Engineer: The target is a type II toxin-antitoxin system prevent-host-death family antitoxin from Actinomycetes.

Target sequence: MINTDPSVYEALRDRFGAPVGVEEARAQWGSLVRAARSGTTTLITRERYEWAALIPLSEVYGLLSGLPVVSLSTARGRLGDLVRQTAGPYDEGPVLLTRHRTPVAALVAAVRLLDRPAARRGPGADELLARGHTITLARGPVDGITAIARDRDGNEVAAGSGRDAAAALKSLAY

Starting minibinder: GESVTLDAEKGRLEINLGGLVISPIIDKKNLELTKAIMEEFFSDLMKEADEEDQEIIEMARVLFNVAINAYKRLQ

Modelled complex:
């Protein structure tokens, strides 16, 4: 069910700033993605009550494995559909956005940002390494770096991001 | 693309600089020697690196240090 309480959207606007329309977001997609990789949340709206949020990976609640994945280029081209799907009544959960199959940001229903639980907890990079997982670091936005952990079967089990490598590794929790 | 990957089980640190890939192995039996060698290795890479490569090399150095500390705890 779409939330129609105007105070929810006013609270989102107060916390994260004015939303960007889908056409405007599409026009500056690369810049918005880079901002998300650097820790910035951007609200994207298609309709009055269809608000999604482009968020850093560190803000995604739960395990990243098993979440739907969409490439950055596909997301740009189908942004309106993705906003409608993400902000829809069934709360389909986060959609991971990838560059060359590496998650770099996520799209979520904006209203879920007001219900955000305490920071994610997980074993961290030390425990992931002790279990024999692989960790990949890659360039993110202008000053951002992403971290992806995979198990021995190649499944992504954790992801993080930060302004530098140390921050990205520290955020690598599940 | 450009990236750094650590295979913790094998101790392989793959450094992808785009046109050049280097994959040193961490000798888990000789962590202090490996640390000394790799510190010189990173220093040498930095001398010839442009700004973009320097960022990747720094990522490799940070991940290496996390790995060294984790391996020490497992011993």
């Amino acid at each position: 069910m779409i939330n129609t309480d105007p105070s929810v959207y006013e609270a989102l606007r107060d916390r994260f700033g004015a939303p960007v329309g889908v056409e405007e977001a599409r026009a500056q997609w690369g810049s918005l993605v880079r901002a998300a990789r650097s820790g910035t949340t951007t609200l994207i709206t298609r309709e009055r009550y269809e608000w999604a949020a482009l968020i850093p990976l560190s803000e995604v609640y739960g395990l990243l494995s098993g979440l739907p994945v969409v490439s950055l280029s596909t997301a740009r081209g189908r942004l309106g559909d993705l906003v409608r799907q993400t902000a829809g009544p069934y709360d389909e959960g986060p959609v991971l956005l990838t560059r060359h199959r590496t998650p770099v940001a996520a799209l979520v229903a904006a209203v879920r940002l007001l219900d955000r639980p305490a920071a994610r907890r997980g074993p961290g990079a030390d425990e992931l390494l002790a279990r024999g997982h692989t960790i990949t670091l890659a360039r993110g936005p202008v000053d951002g770096i992403t971290a992806i952990a995979r198990d021995r079967d190649g499944n992504e089990v954790a992801a993080g991001s930060g302004r530098d490598a140390a921050a990205a590794l520290k955020s690598l929790a599940y | 693309g450009e990236s750094v990957t650590l295979d913790a089980e094998k101790g392989r640190l793959e450094i992808n600089l785009g046109g050049l890939v280097i994959s040193p192995i961490i000798d888990k039996k000789n962590l202090e020697l490996t640390k000394a060698i790799m510190e010189e290795f990173f220093s040498d890479l930095m001398k010839e690196a442009d700004e973009e490569d320097q960022e990747i090399i720094e990522m490799a150095r940070v991940l290496f240090n996390v790995a060294i500390n984790a391996y020490k705890r497992l011993q």

Analyst: All complexes here are modeled, so structures and binding outcomes alike are predictions, not measurements.

Engineer: The first candidate takes Glu52 to Leu and Glu55 to Leu, in the binder's second helix. What happens?

Analyst: Predicted binding is about the same, so the starting design remains the template. Position 52 grazes target Arg139 either way. Leu55 trades a salt bridge with that arginine for nonpolar contact, and binder Ile56 loses touch with it. The bridge appears dispensable.

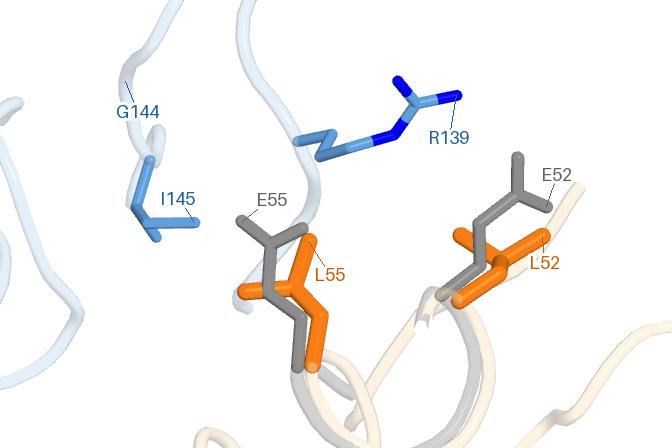
Glu52 to Leu and Glu55 to Leu near Arg139 and Ile145, with old side chains gray, new ones orange and target residues blue. In every panel, a dashed line is a polar contact in that particular model; the text follows the consensus of the predictions, so the two can differ.

Engineer: What about Val4 to Leu, in the first strand?

Analyst: It is a poorer predicted binder. Leucine keeps the backbone hydrogen bond to target Leu137 and adds side-chain contact, but binder Ala8 loses its hold on target Gly132 and His133, and Ile56 leaves Arg139. The longer side chain may shift the strand pairing.

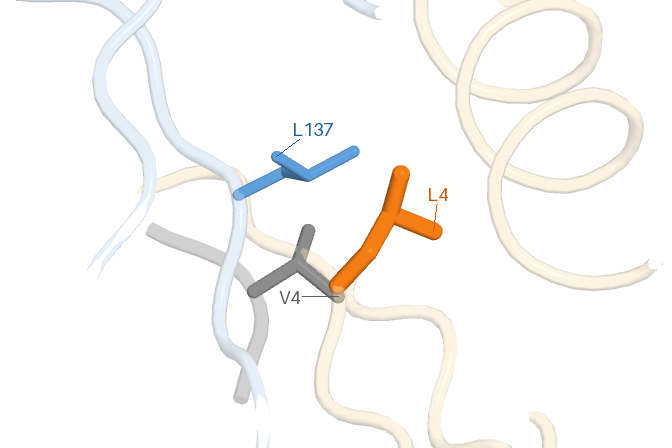
Val4 to Leu beside target Leu137.

Engineer: And Glu52 to Trp with Leu63 to Phe?

Analyst: The pair is computed to be strongly unfavorable, with no reliable docking. Leu63, on the second helix, normally nestles against target Ile135, Leu137 and Leu169. A rigid ring may fit poorly there, though tryptophan could also contribute.

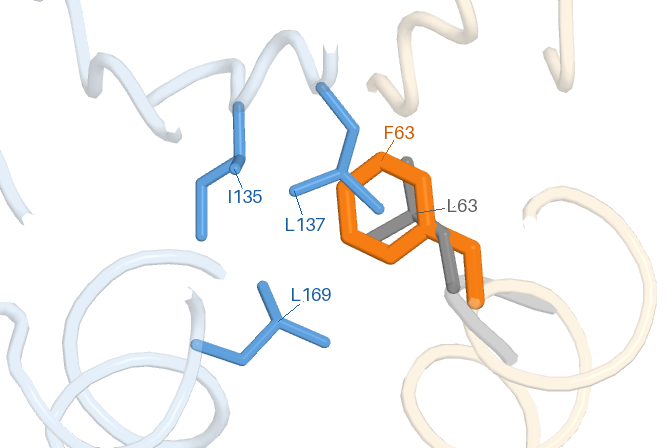
Leu63 to Phe among target Ile135, Leu137 and Leu169.

Engineer: Next come Asp7 to Glu, Ala8 to Arg, Glu9 to Asp and Leu63 to Ala.

Analyst: This is predicted to bind far worse, and its placement is uncertain. In the template, Asp7 touches target Thr134, Ala8 sits against Leu129, and Glu9 pairs with Arg152. Crowding that strand end and loop, or hollowing out position 63, could each be responsible.

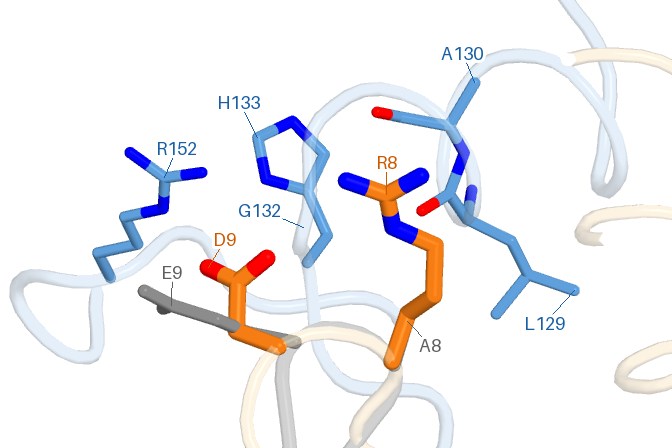
Ala8 to Arg and Glu9 to Asp, overlaid on the earlier pose near target Leu129, Gly132 and Arg152.

Engineer: How does Val66 to Ala fare?

Analyst: Predicted binding hardly moves. This helix position only brushes target Asp126, Leu129 and Leu169 with either residue, so trimming it probably sacrifices little.

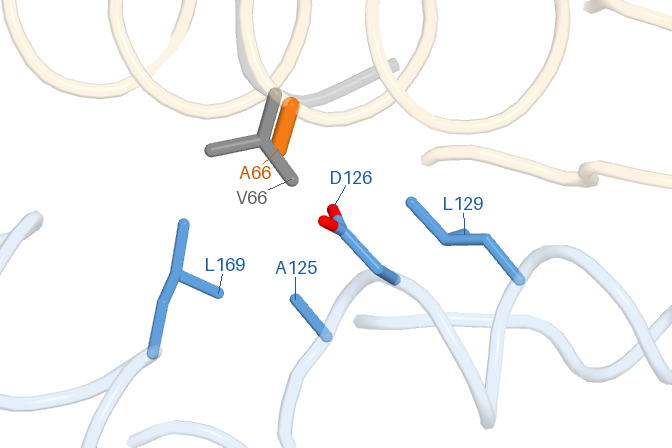
Val66 to Ala near target Ala125, Asp126, Leu129 and Leu169.

Engineer: And Glu52 to Leu alone?

Analyst: The substitution is computed to be neutral. A glancing contact with target Arg139 becomes a hydrogen bond from the binder's backbone, which needs no particular side chain.

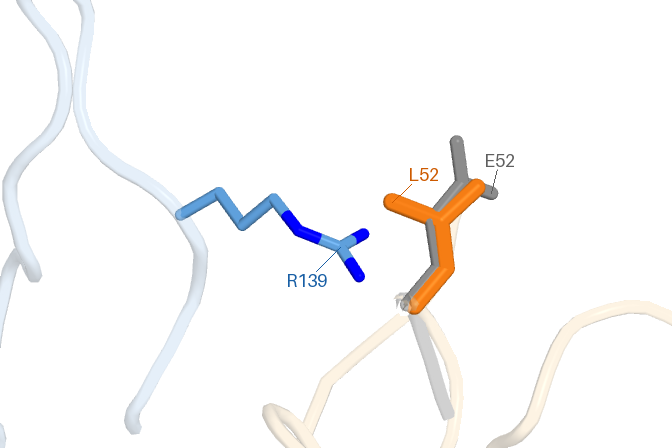
Glu52 to Leu by target Arg139, with the old binder overlaid on the new pose.

Engineer: What of Glu55 to Leu with Leu74 to Ile?

Analyst: They are predicted to bind about as well as the template. Leu55 gives up the salt bridge to lie against target Arg139 and Ile145, while Ile56 loses Arg139. At the helix end, Ile74 covers target Ala130 as leucine does, a conservative swap.

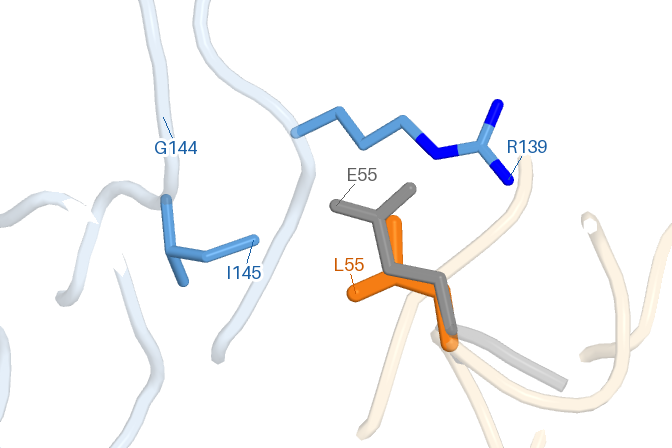
Glu55 to Leu near target Arg139 and Ile145.

Engineer: Now Leu6 to Tyr, Met59 to Val, Leu63 to Ile and Ala70 to Ile.

Analyst: That makes a much poorer predicted binder. Tyr6 and Ile63 retain their neighbors and Ile70 gains some, but Val59 no longer reaches target Ala138, and binder Asp7 and Val62 shed contacts. Bulkier or differently branched side chains may distort the hydrophobic fit, with no single culprit identifiable.

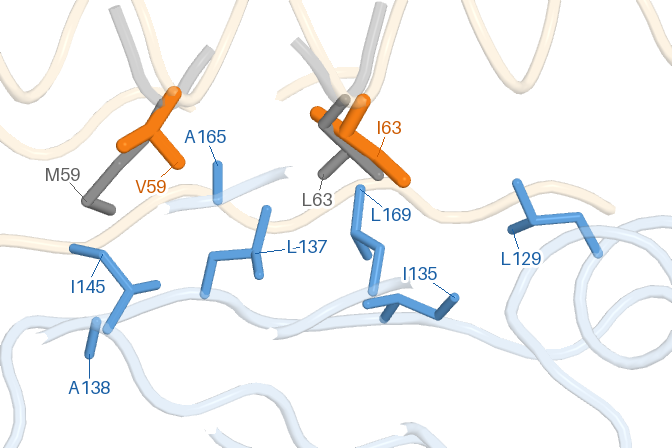
Met59 to Val and Leu63 to Ile against target Ile135, Leu137, Ile145 and Leu169.

Engineer: What does Leu63 to Asp do?

Analyst: It is computed to be highly unfavorable, and no dependable complex emerges. A carboxylate among target Ile135, Leu137 and Leu169 would presumably lose its water without finding a partner, while also removing leucine's nonpolar surface.

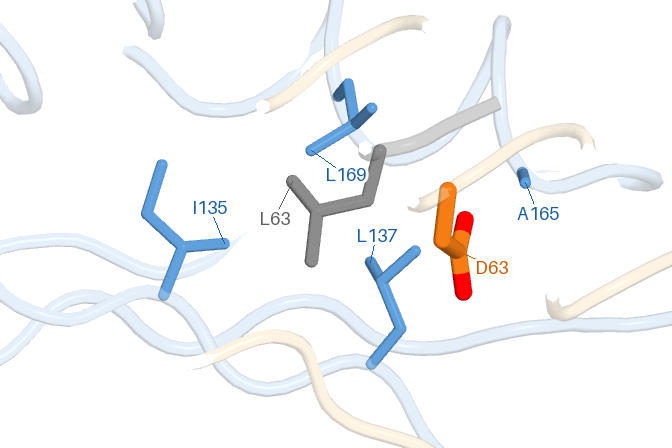
Leu63 to Asp, overlaid on the earlier pose among target Ile135, Leu137 and Leu169.

Engineer: And Val62 to Ala, next door?

Analyst: This one is predicted to bind better and becomes the template. Valine presses against target Ala165 and Ala166, whereas alanine just skims Ala165 and Leu169. Binder Ala8 and Leu63 also lose contacts, so the contacts don't explain the gain. Perhaps less bulk lets the helix settle.

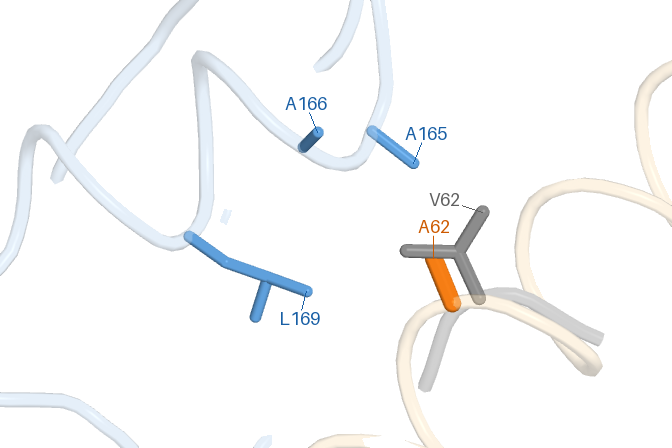
Val62 to Ala facing target Ala165, Ala166 and Leu169.

Engineer: From there, take Val4 to Ile, Glu52 to Tyr, Ala62 to Val and Val66 to Asn.

Analyst: The set is computed to be unfavorable. Ile4 keeps the strand pairing, Tyr52 leans on target Arg139, and Val62 regains its old contacts. Asn66 hydrogen-bonds to target Asp126 but abandons Leu129. Undoing the alanine at 62 plausibly contributes, though it isn't isolated here.

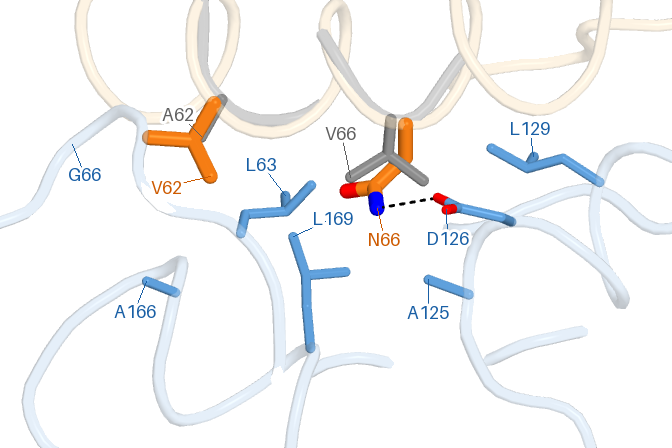
Val66 to Asn and Ala62 to Val near target Asp126, Leu129 and Ala166, with the old binder overlaid on the new pose.

Engineer: How about Asp7 to Asn with Leu63 to Phe?

Analyst: It is predicted to bind much worse, without a trustworthy pose. The template has Asp7 on target Thr134 and Leu63 on Ile135 and Leu137. Phe63 recurring in such an outcome suggests a shape mismatch, but it again has company.

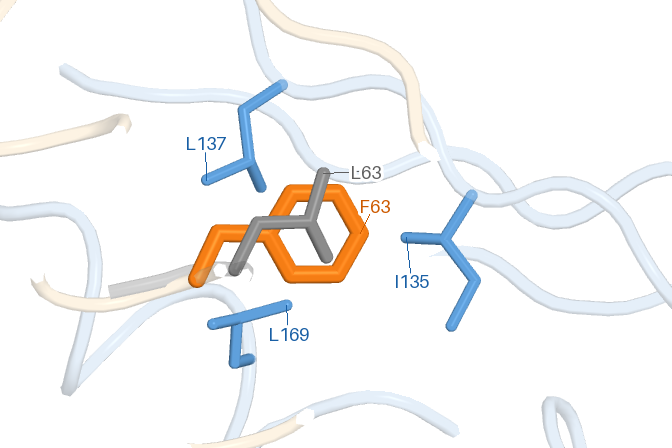
Leu63 to Phe beside target Ile135, Leu137 and Leu169.

Engineer: Then Leu6 to Phe, Met59 to Phe, Val66 to Ile and Arg73 to Ala?

Analyst: Together they give a poorer predicted binder. Phe6 keeps its contacts and Phe59 extends to target Arg139, yet binder Leu63 loses Leu137, and positions 66 and 70 lose Leu129. Ala73 forfeits salt bridges to target Asp126 and Glu127. The added bulk may prop the helix away.

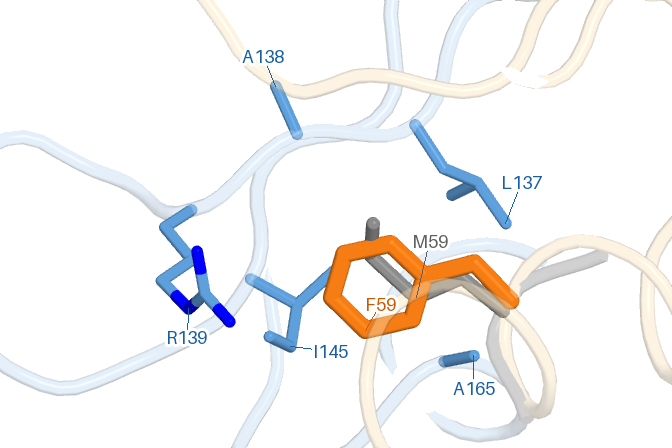
Met59 to Phe near target Leu137, Arg139, Ile145 and Ala165.

Engineer: Consider Asp53 to Asn, Val66 to Thr, Asn69 to Lys and Arg73 to Leu.

Analyst: The combination is computed to be favorable and is the new template. Asn53 makes no lasting contact. Thr66 preserves valine's shape and its contacts with target Ala125, Asp126 and Leu129. Lys69 rests more fully on Asp126, and Leu73 lies against Asp126 and Glu127 without arginine's salt bridges. Covering this acidic helix may matter more than pairing its charges, though the credit can't be divided.

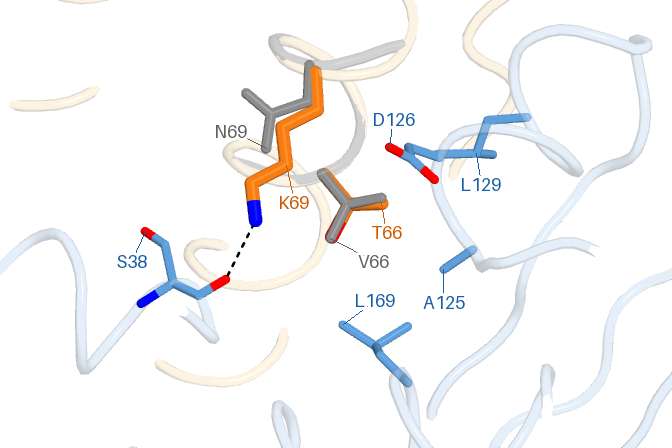
Val66 to Thr and Asn69 to Lys near target Ala125, Asp126 and Leu129, with the old binder overlaid on the new pose.

Engineer: What follows from Glu9 to Lys, Ala70 to Val, Leu73 to Pro and Leu74 to Phe?

Analyst: The candidate is predicted to bind worse. Lys9 loses the salt bridge to target Arg152. Val70 keeps alanine's neighbors, but Pro73 and Phe74 let go of the target helix. Proline lacks a backbone amide hydrogen and may fray the binder's helix end.

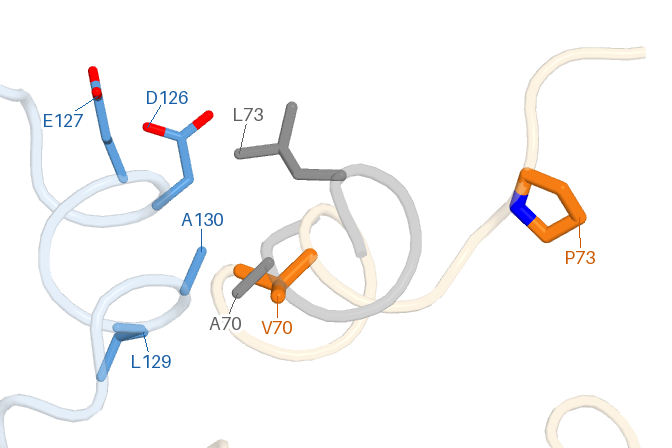
Ala70 to Val and Leu73 to Pro opposite target Asp126, Glu127 and Ala130.

Engineer: And Val4 to Ile with Asp7 to His?

Analyst: Here we get a far poorer predicted binder. Ile4 still pairs with target Leu137, but His7 scarcely reaches Thr134, and binder Lys69 and Leu73 lose Asp126 and Glu127 respectively. The binder may shift overall, though these modest changes don't fully explain the drop.

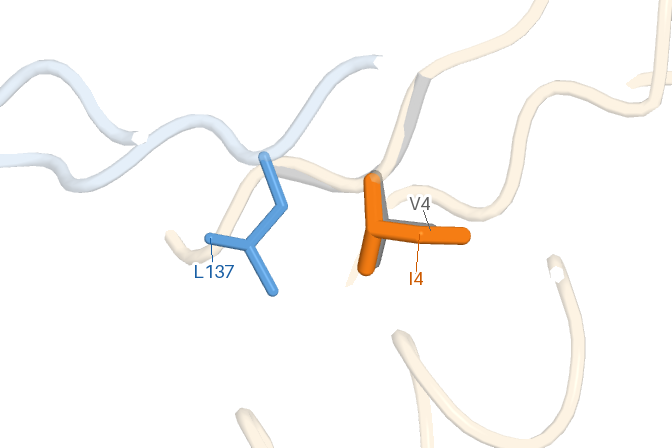
Val4 to Ile beside target Leu137.

Engineer: What about Leu6 to Met with Glu9 to Trp?

Analyst: This is a better predicted binder, and both substitutions enter the template. Met6 preserves the contact with target Leu129 and the backbone bond to Ile135. Trp9 spreads across target Arg131, Gly132 and Arg152 and hydrogen-bonds to the backbone of Ala130. Binder Asp7 takes over the salt bridge to Arg152, although Lys10 brings a like charge near. The broad ring plausibly suits this loop, but neither substitution appears alone.

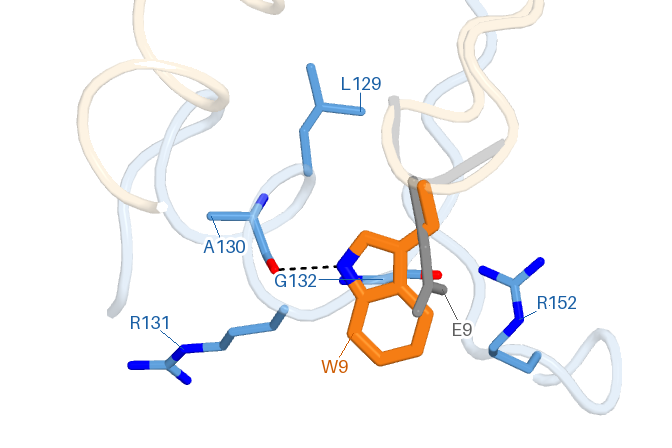
Glu9 to Trp near target Ala130, Arg131, Gly132 and Arg152.

Engineer: And Glu55 to Lys?

Analyst: Predicted binding is essentially unchanged, so the template stands. Lysine puts a positive charge by target Arg139 in place of a salt bridge, and binder Glu2 and Glu52 lose bonds to that arginine. Exposure to water may soften the cost.

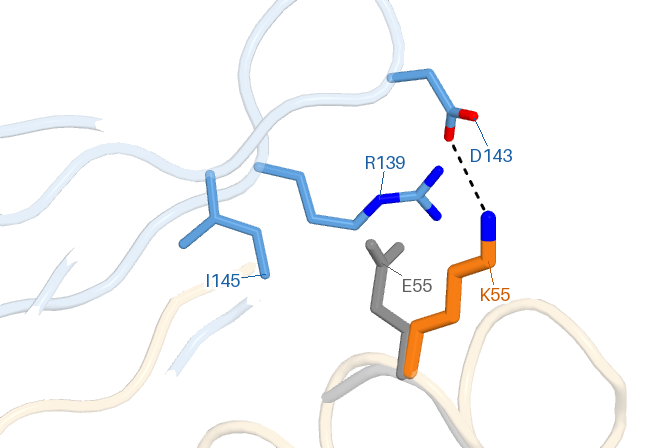
Glu55 to Lys near target Arg139, Asp143 and Ile145.

Engineer: Which design is best overall?

Analyst: The one carrying Met6, Trp9, Asn53, Ala62, Thr66, Lys69 and Leu73. It is predicted to bind far better than the start, with a confidently modeled interface.

Final sequence: GESVTMDAWKGRLEINLGGLVISPIIDKKNLELTKAIMEEFFSDLMKEADEENQEIIEMARALFNTAIKAYKLLQ

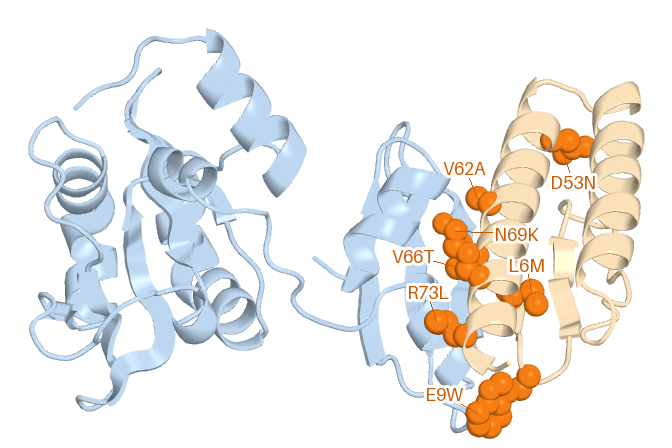
The final complex, with the target pale blue, the binder pale orange and side chains that differ from the start as orange spheres.

Engineer: So what does this target want from a binder?

Analyst: The predictions favor a strand paired with target Ile135 and Leu137 through binder positions 6 and 4, and a helix covering the adjacent hydrophobic surface. That means valine at 4, flexible nonpolar residues at 6 and 59, leucine at 63 and a small alanine at 62. Favored as groups are Met6 with Trp9, which leaves Asp7 paired to target Arg152, and Thr66, Lys69 and Leu73 along the target helix around Asp126. Charge pairing with target Arg139 appears optional.

The predictions argue most clearly against aspartate at 63 and leucine at 4. From combined substitutions only, they also caution against other replacements at 63, changing Asp7, aromatics at 6 or 59, and proline at 73.